# Reading an Antibody Interface on a Bacterial Transporter

An asparagine sits in an exposed loop of the target, between a proline and a pair of glutamines, and the antibody reaches it from both chains. The target is a bacterial transporter protein, possibly one domain of it. The binder is an antibody Fv, a heavy and a light variable domain. No laboratory measurements stand behind this text: structures and binding effects alike are computational predictions.

Target sequence: MKNHQIPLALLAACLTMATSVSHAEVVVTGAWVRATVPNQQATGAFMQLLSKTDTTLVSARSDIAGVVEVHEMKMENDVMRMRAVDGLKLPANQPVELKSGGYHLMMMDLKKQLKAGREAQITLTFKNANGESETTYVHAPVALTKPKR

Starting antibody, heavy then light: VH: DVQLQESGPSLVKPSQTLSLTCSVTGDTKDIYYWSWIRKFPGNRLEYMGFVSKDDDTGYNPSLKSRISITRDTSKNQYYLDLNSVTTEDTATYYCANGNLKYWGQGTLVTVSA VL: DIVLTQSPATLSVTPGNSVSLSCRASQSIDINLHWYQQKSHESPRLLIKYAYIRVSGIPSRFSGSGSGTDFTLSINSVETEDFGMYFCQQSLTGLYTFGGGTKLEIK

Predicted complex (target, then binder):
């Protein structure tokens, strides 16, 4: 009985069978990375994150950057300031935007120029309240400006 | 780790071309850009320019008509050519990688008649 | 050109005391500011990248701060091996510039 239902029941029953030990699943949409000129050493990455359960983005990495961090751009005393953030909370069912002028990924020590029309791979690591970790792989188009929807 | 070593003449006459070689050893697979920098008497540093593995170059505008940075990947060597030198080009010349983490030891080049 | 102005030009300090070195950019460079040490007869040594990220192997007494146009290198409890020249460098685009340097010398 159960063998023939696994393909369709797994999709329909993902809420019950695919969630091993209450593991959060984070959906990434609208990912992109700002293109660079030659010898530029840093750029931004942007996306929307949505989790079904409470979780925290705790780290990021990419094979094209030596350092990837979550940064916050925030107006303080009429001056725009940027600071690294140790963890970005994702409340259950609430989209969190990584965008210019707010939270975003800084990709630093870029190993080569990021040319428009190519893709960058970004790996995100999340940790839930139970200390369980989840890894999400992002294929982000490289563009001069935010791609249209 | 990466090691860089500059080589070339220590004395060049005015109006000649200064030609330097950067020889690179070690693990360079993650290094995409190579730079030349010089330090004048009086401790002023000047970024001269870069070359990439794709032969993209960028040159300091103050040098752009006189400078050429090239590479020979088969030899792990990178080259600086600076044309029409004057005594004002007397400096210690360094090669470095793109983010300026790895530097050669530097070579003093004197331009003198 | 993006001009980096370092101050003071010379800073005399007794070992064990703490110091701060300033670098001011002629325009915003966000966090694209790096700090180097150069001792006599040596090549520059990268200390701090992207305003605040200490390079592996650099002692924790070195720290950096700032963004935009105003940047600071701090050395807590200066040690005798810390004396020498300190330079800032910007990497906002692909053509870099350096500050004029600060000489840290024994008082």
């Amino acid at each position: 009985m159960k063998n023939h239902q696994i393909p369709l029941a797994l999709l329909a029953a993902c809420l019950t069978m695919a969630t091993s030990v209450s593991h959060a699943e984070v959906v990434v949409t609208g990912a992109w990375v700002r293109a660079t000129v030659p010898n530029q050493q840093a750029t931004g990455a942007f996306m929307q994150l949505l989790s079904k359960t409470d979780t925290t983005l705790v780290s990021a990495r990419s094979d094209i950057a030596g350092v990837v961090e979550v940064h916050e751009m925030k107006m303080e005393n009429d001056v725009m300031r940027m600071r690294a953030v140790d963890g970005l909370k994702l409340p259950a069912n609430q989209p969190v935007e990584l965008k210019s002028g707010g939270y975003h990924l800084m990709m630093m020590d870029l190993k080569k120029q990021l040319k428009a029309g190519r893709e960058a791979q970004i790996t995100l690591t999340f940790k839930n309240a139970n200390g369980e970790s989840e890894t999400t792989y992002v294929h982000a188009p490289v563009a001069l400006t935010k791609p249209k929807r | 780790d990466v090691q860089l070593q500059e080589s070339g003449p220590s004395l060049v006459k005015p109006s000649q071309t200064l030609s330097l070689t950067c020889s690179v050893t070690g693990d360079t697979k993650d290094i995409y850009y190579w730079s030349w920098i010089r330090k004048f008497p009086g401790n002023r540093l000047e970024y001269m320019g870069f070359v990439s593995k794709d032969d993209d170059t960028g040159y300091n505008p103050s040098l752009k008509s006189r400078i050429s940075i090239t590479r020979d990947t088969s030899k792990n060597q990178y080259y600086l050519d600076l044309n029409s030198v004057t005594t004002e080009d007397t400096a210690t010349y360094y090669c470095a990688n793109g983010n300026l983490k790895y530097w050669g030891q530097g070579t003093l080049v004197t331009v003198s008649a | 050109d993006i001009v980096l102005t370092q101050s003071p030009a010379t800073l005399s300090v007794t070992p064990g005391n703490s110091v701060s070195l300033s670098c001011r950019a002629s325009q915003s460079i966000d966090i694209n500011l790096h700090w180097y040490q150069q001792k006599s007869h040596e090549s520059p040594r990268l200390l701090i990248k992207y305003a605040y990220i200490r390079v592996s192997g650099i002692p924790s007494r070195f720290s950096g701060s700032g963004s935009g146009t105003d940047f600071t290198l701090s050395i807590n409890s200066v040690e005798t091996e810390d004396f020498g020249m300190y330079f800032c460098q910007q990497s906002l685009t692909g053509l870099y510039t350096f500050g004029g340097g600060t000489k840290l010398e024994i008082k």

Numbering runs sequentially along each chain. The asparagine is target Asn39. In the starting model, heavy Tyr33 packs on it and hydrogen-bonds to its backbone, heavy Tyr47 and light Tyr96 hydrogen-bond to it, heavy Phe50 packs on it, and the backbone of light Gly94 adds another hydrogen bond. Nearby, heavy Tyr32 packs on target Lys112 and heavy Asp56 on target Pro38.

The light chain also covers a neighbouring patch. Light Lys49 forms a salt bridge with target Asp109, which light Tyr50 contacts too. Light Tyr52 reaches target Glu69 and His71, while light Ile31 and Ile53 pack on target Met106 and Met108. Each mutant below is compared with the parent sequence, the best design up to that point.

## Heavy tyrosine 33 to leucine

Problem: Heavy Tyr33 lies in CDR-H1. What happens if leucine takes its place?

Solution: Predicted affinity falls sharply, so the parent sequence stays. The tyrosine packs on target Pro38, Asn39 and Lys112 and hydrogen-bonds to the backbone of Asn39 and Gln113. For the leucine mutant, the model finds no placement it can trust, so there are no new contacts to read. A likely reason is that leucine's nonpolar side chain cannot make those hydrogen bonds.

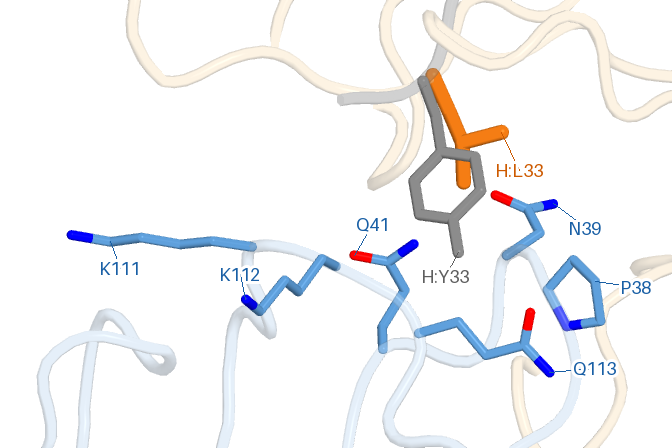
Heavy tyrosine 33 to leucine, with the old side chain in gray, the new one in orange and target Pro38, Asn39, Gln41, Lys111, Lys112 and Gln113 in blue. These views use one predicted model apiece and draw its polar contacts as dashes; the discussion ignores those that don't recur across predictions.

## Light serine 91 to tyrosine

Problem: Light Ser91 is a small residue in CDR-L3. Can the site take a tyrosine there?

Solution: The mutation is expected to hurt, and by a large margin; it is not kept. In the parent, the serine only grazes target Gln41. With tyrosine, the predicted complex is again too uncertain to interpret. Sheer size may be the trouble, since tyrosine is far bulkier than serine, but no contacts are available to confirm it.

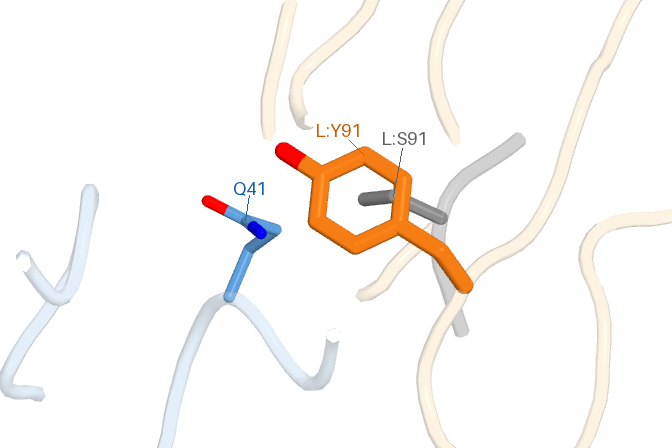
Light serine 91 to tyrosine, shown with target Gln41.

## Light threonine 93 to phenylalanine

Problem: Light Thr93 is also in CDR-L3. What does a large aromatic ring do at this position?

Solution: The predicted effect is positive, a clear improvement, and phenylalanine 93 is carried into the parent sequence. Threonine makes only slight contact with target Asn39 and Gln40. Phenylalanine packs on target Val37 instead, probably a better match because both side chains are nonpolar.

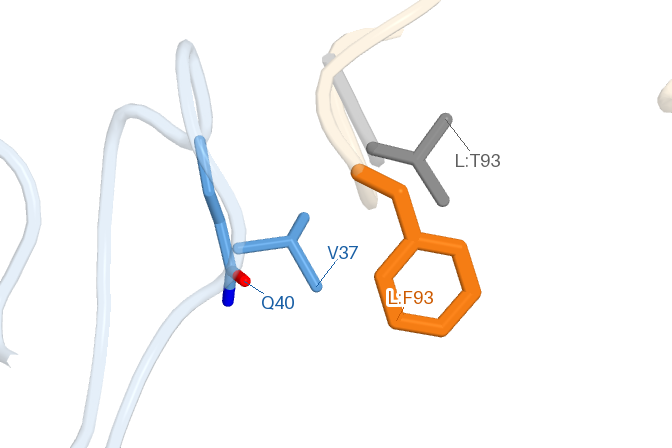
Light threonine 93 to phenylalanine, shown with target Val37 and Gln40.

## Light tyrosine 96 to phenylalanine

Problem: Light Tyr96, in CDR-L3, loses its hydroxyl in this mutant. Does that matter?

Solution: Predicted affinity barely moves, and tyrosine stays. That is surprising from the contacts. The tyrosine hydrogen-bonds to the backbone of target Asn39 and to the side chains of Asn39 and Gln41; phenylalanine gives these up and packs on Gln41. Light Tyr52 also stops packing on target His71. The new packing may offset the losses, but the contacts do not settle the matter.

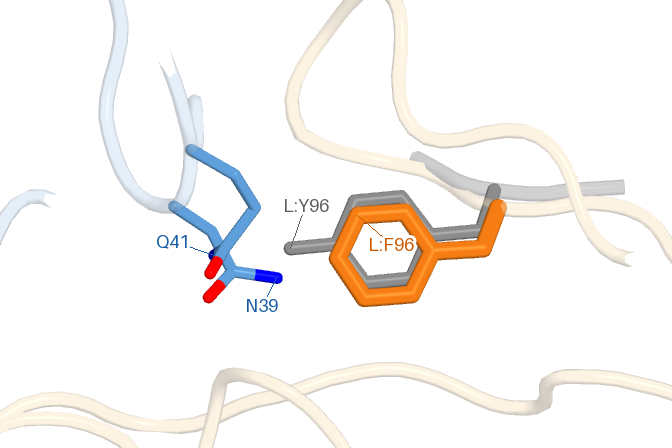
Light tyrosine 96 to phenylalanine, shown with target Asn39 and Gln41.

## Light phenylalanine 93 to tyrosine

Problem: With phenylalanine now at light position 93, would a tyrosine serve as well or better?

Solution: The two are predicted to be about equal, so phenylalanine remains. Its packing on target Val37 gives way to slight contact with Val37, Asn39 and Gln40. Tyrosine is still a large aromatic residue, which may be why little changes.

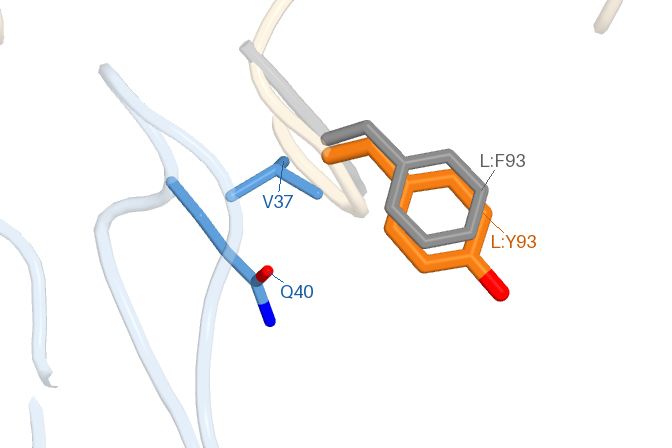
Light phenylalanine 93 to tyrosine, shown with target Val37 and Gln40.

## Light tyrosine 50 to glycine

Problem: Light Tyr50 belongs to CDR-L2. What is left when its side chain is removed?

Solution: This mutation is expected to hurt, plainly though not drastically, and is dropped. The tyrosine packs on target Gln41, Met108 and Asp109, and hydrogen-bonds to the backbone of Gln41 and Asp109 and to the Asp109 side chain. Glycine keeps no steady contact, presumably because it has no side chain to offer. Neighbours shift: light Ile31 gains packing on Met108, light Ile53 trades Met108 for target Val67, and light Tyr52 loses its packing on His71.

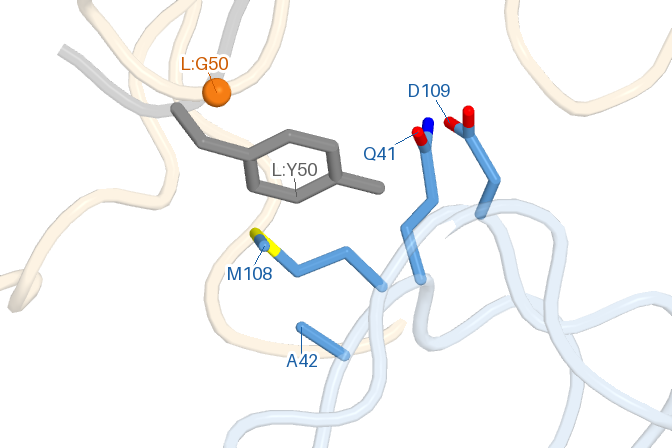
Light tyrosine 50 to glycine, shown with target Gln41, Ala42, Met108 and Asp109.

## Heavy aspartate 30 to asparagine

Problem: Heavy Asp30, in CDR-H1, carries a negative charge near a target lysine. Is the charge needed?

Solution: The predicted effect is close to nil, and aspartate is retained. It has only a glancing contact with target Lys111, and asparagine has no steady one. Elsewhere, light Ser67 begins to pack on target Met82. So slight a contact probably gives the charge little to contribute.

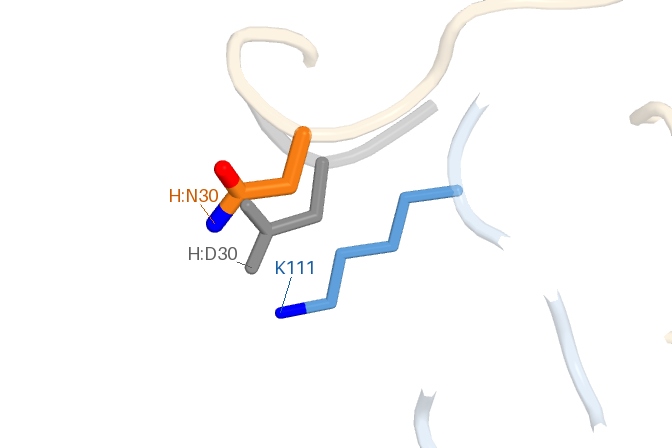
Heavy aspartate 30 to asparagine, shown with target Lys111.

## Light lysine 49 to histidine

Problem: Light Lys49 is a framework residue that faces the target. Can histidine stand in for it?

Solution: Predicted affinity drops steeply, and lysine is kept. The salt bridge between lysine and target Asp109 disappears, leaving histidine with a marginal contact to the same residue. Heavy Tyr33 also loses its packing on Lys112. Histidine is usually mostly uncharged at neutral pH, so it is probably a weaker partner for an acidic residue.

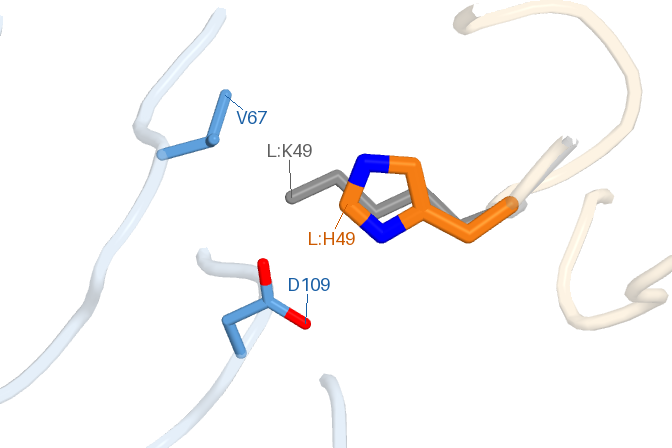
Light lysine 49 to histidine, shown with target Val67 and Asp109.

## Light tyrosine 52 to histidine

Problem: Light Tyr52, in CDR-L2, touches several target residues. What if histidine replaces it?

Solution: The mutation is expected to help, clearly so, and histidine 52 joins phenylalanine 93 in the parent sequence. Yet the tally of contacts shrinks. Tyrosine hydrogen-bonds to target Glu69 and His71 and packs on His71 and Ala84, while histidine keeps only the hydrogen bond to Glu69. Light Ser67 gains packing on Met82. Histidine can carry a positive charge, which might suit acidic Glu69, but the contacts alone do not explain the gain.

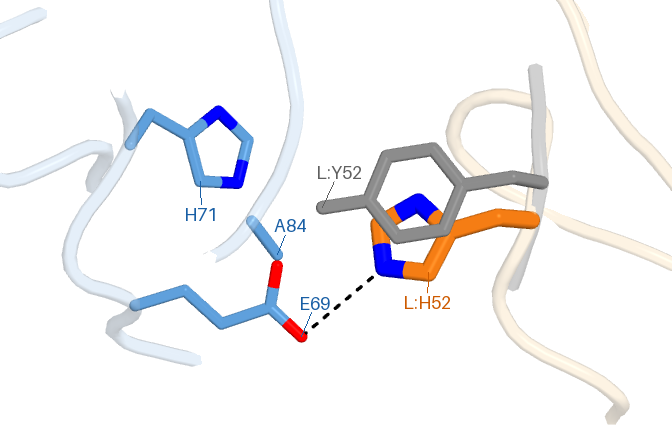
Light tyrosine 52 to histidine, shown with target Glu69, His71 and Ala84.

## Light isoleucine 31 to methionine

Problem: Light Ile31 sits in CDR-L1 against a partly greasy patch. Does a longer nonpolar side chain change anything?

Solution: Hardly, according to the prediction, and isoleucine stays. In the current parent it packs on target His71, Met82 and Met106; methionine holds the first two and loses Met106. Both residues are nonpolar, which may be what this spot mainly asks for.

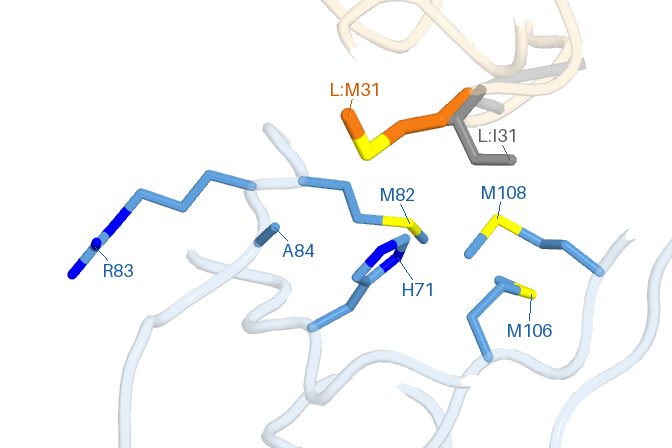
Light isoleucine 31 to methionine, shown with target His71, Met82, Arg83, Ala84, Met106 and Met108.

## Heavy glycine 98 to serine

Problem: Heavy Gly98 is in the short CDR-H3. Would a small polar side chain find a partner?

Solution: No real change in affinity is predicted, and glycine remains. Before and after, the residue only brushes target Asn39 and Gln41. Serine is small enough that it probably fits without disturbance, but it adds no firm contact.

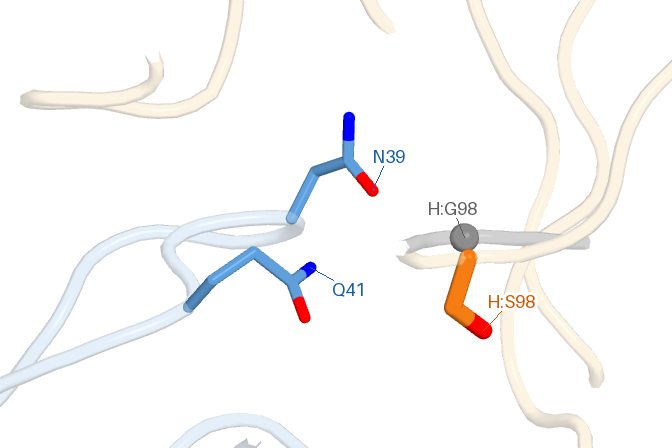
Heavy glycine 98 to serine, shown with target Asn39 and Gln41.

## Heavy tyrosine 32 to phenylalanine

Problem: Heavy Tyr32 neighbours Tyr33 in CDR-H1. Does its hydroxyl earn its place?

Solution: The mutant is predicted to bind about as well as its parent, which is left unchanged. Tyrosine and phenylalanine both pack on target Lys112. The aromatic ring, common to both, is likely the part that counts.

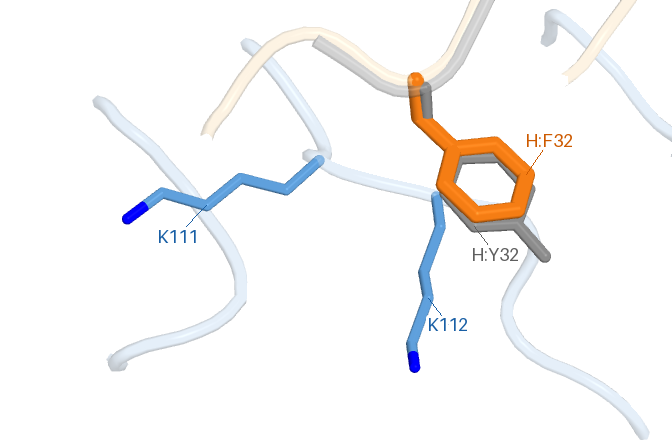
Heavy tyrosine 32 to phenylalanine, shown with target Lys111 and Lys112.

## Heavy tyrosine 33 to leucine, in the newer parent

Problem: The parent now carries light Phe93 and His52. Does leucine at heavy position 33 fare differently here?

Solution: It does not: predicted affinity again falls a long way, and tyrosine stays. This time the model does place the leucine. It packs on target Asn39 but loses Pro38, Lys112 and the hydrogen bonds to the backbone of Asn39 and Gln113. Light Tyr96 gains packing on Asn39, evidently too little to compensate. Leucine's lack of a polar group fits the loss.

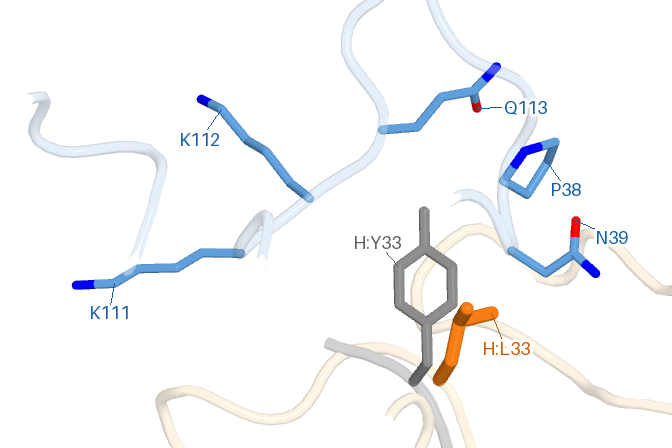
Heavy tyrosine 33 to leucine in the newer parent, shown with target Pro38, Asn39, Lys111, Lys112 and Gln113.

## Light glycine 94 to phenylalanine

Problem: Light Gly94 follows the helpful aromatic at 93 in CDR-L3. Can a second ring sit beside it?

Solution: The predicted effect is strongly negative, and glycine is kept. Its backbone hydrogen bond to target Asn39 is lost, and phenylalanine makes only slight contact with Pro38 and Asn39. The added bulk probably prevents the close approach that glycine allows.

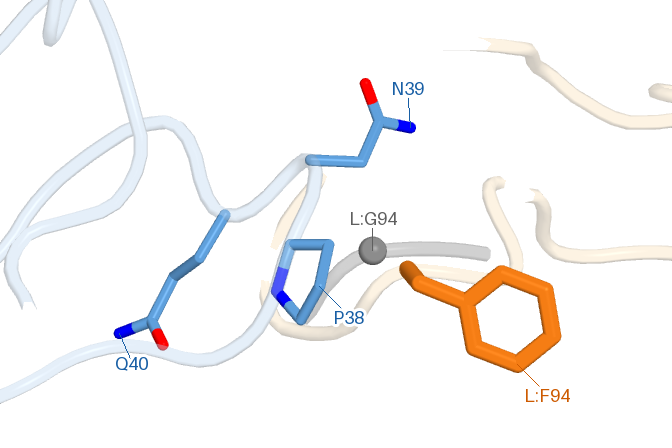
Light glycine 94 to phenylalanine, shown with target Pro38, Asn39 and Gln40.

## Light phenylalanine 93 to tyrosine, in the newer parent

Problem: Does the comparison at light position 93 change now that histidine occupies position 52?

Solution: Again the prediction separates the two very little, and phenylalanine stays. Packing on target Val37 once more becomes faint contact with Val37, Asn39 and Gln40. An aromatic side chain of similar size seems to be enough.

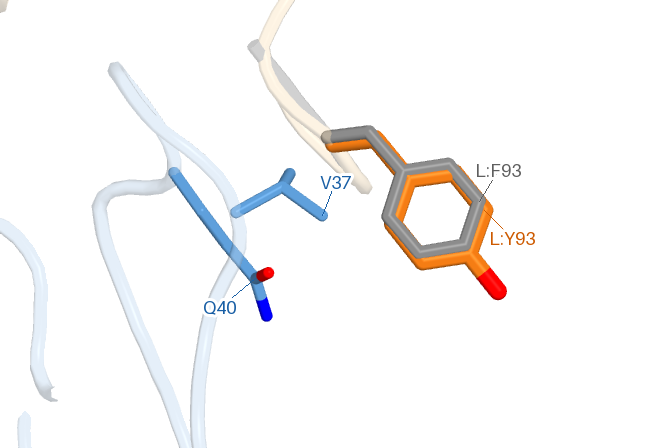
Light phenylalanine 93 to tyrosine in the newer parent, shown with target Val37 and Gln40.

## Light leucine 92 to isoleucine

Problem: Light Leu92 is another CDR-L3 residue. Does the shape of its nonpolar side chain matter?

Solution: Predicted affinity stays level, and leucine is retained. Either residue just touches target Gln40, although light Ile31 gains packing on Met108 in the mutant. The two side chains are alike in size and polarity, so a small effect is unsurprising.

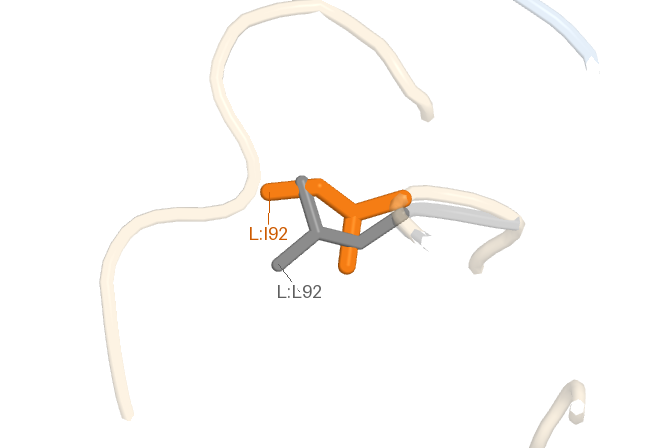
Light leucine 92 to isoleucine, with no target residue close enough to be drawn.

## Heavy tyrosine 33 to lysine

Problem: Leucine lacks a polar group at heavy position 33. Would lysine, which has one, do better?

Solution: Lysine too is expected to hurt badly, and the parent sequence stands. Tyrosine's packing and hydrogen bonds shrink to slight contact with target Asn39 and Gln40. Light Tyr96 gains packing on Asn39, but heavy Tyr32 loses Lys112, heavy Phe50 loses Pro38 and light Ser67 loses Met82. Like leucine, lysine has no aromatic ring, so a polar group alone is apparently not enough.

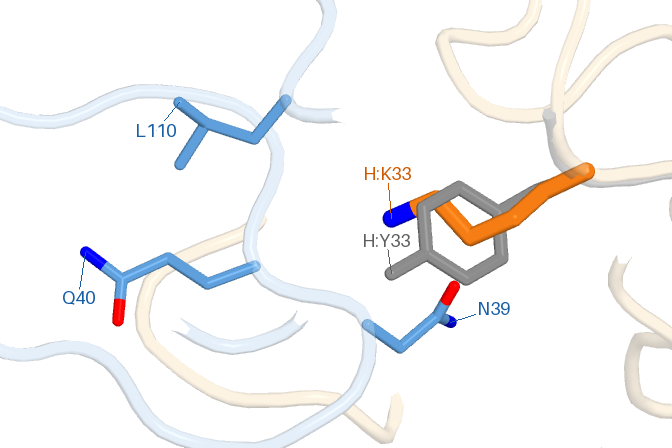
Heavy tyrosine 33 to lysine, with the old binder laid onto the new pose and target Asn39, Gln40 and Leu110 drawn.

## The final design

The best design is the parent with two light-chain mutations, threonine 93 to phenylalanine and tyrosine 52 to histidine. Its predicted affinity is far above that of the starting antibody.

Final antibody, heavy then light: VH: DVQLQESGPSLVKPSQTLSLTCSVTGDTKDIYYWSWIRKFPGNRLEYMGFVSKDDDTGYNPSLKSRISITRDTSKNQYYLDLNSVTTEDTATYYCANGNLKYWGQGTLVTVSA VL: DIVLTQSPATLSVTPGNSVSLSCRASQSIDINLHWYQQKSHESPRLLIKYAHIRVSGIPSRFSGSGSGTDFTLSINSVETEDFGMYFCQQSLFGLYTFGGGTKLEIK

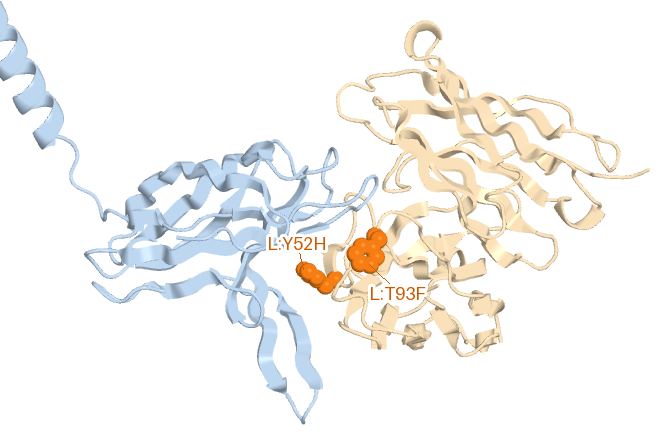
The whole final complex, with the target in pale blue, the binder in pale orange and the side chains that differ from the start as orange spheres.

## What this target wants from a binder

Around target Asn39, the predictions favor a tyrosine at heavy 33, which combines a ring with hydrogen bonding; leucine and lysine both fall far short. They also favor glycine at light 94 and a small residue at light 91, so avoid large aromatics at either.

At light 93, choose a large aromatic near target Val37: phenylalanine and tyrosine look equivalent. Near target Asp109, keep the positive charge of lysine at light 49 and the tyrosine at light 50. Opposite target Glu69, histidine at light 52 is preferred to tyrosine, for reasons that remain uncertain.

Other positions look more forgiving of the changes tried: an aromatic at heavy 32, a nonpolar residue at light 31 or 92, tyrosine or phenylalanine at light 96, and the small or modest swaps at heavy 30 and 98. Effort there is predicted to bring little.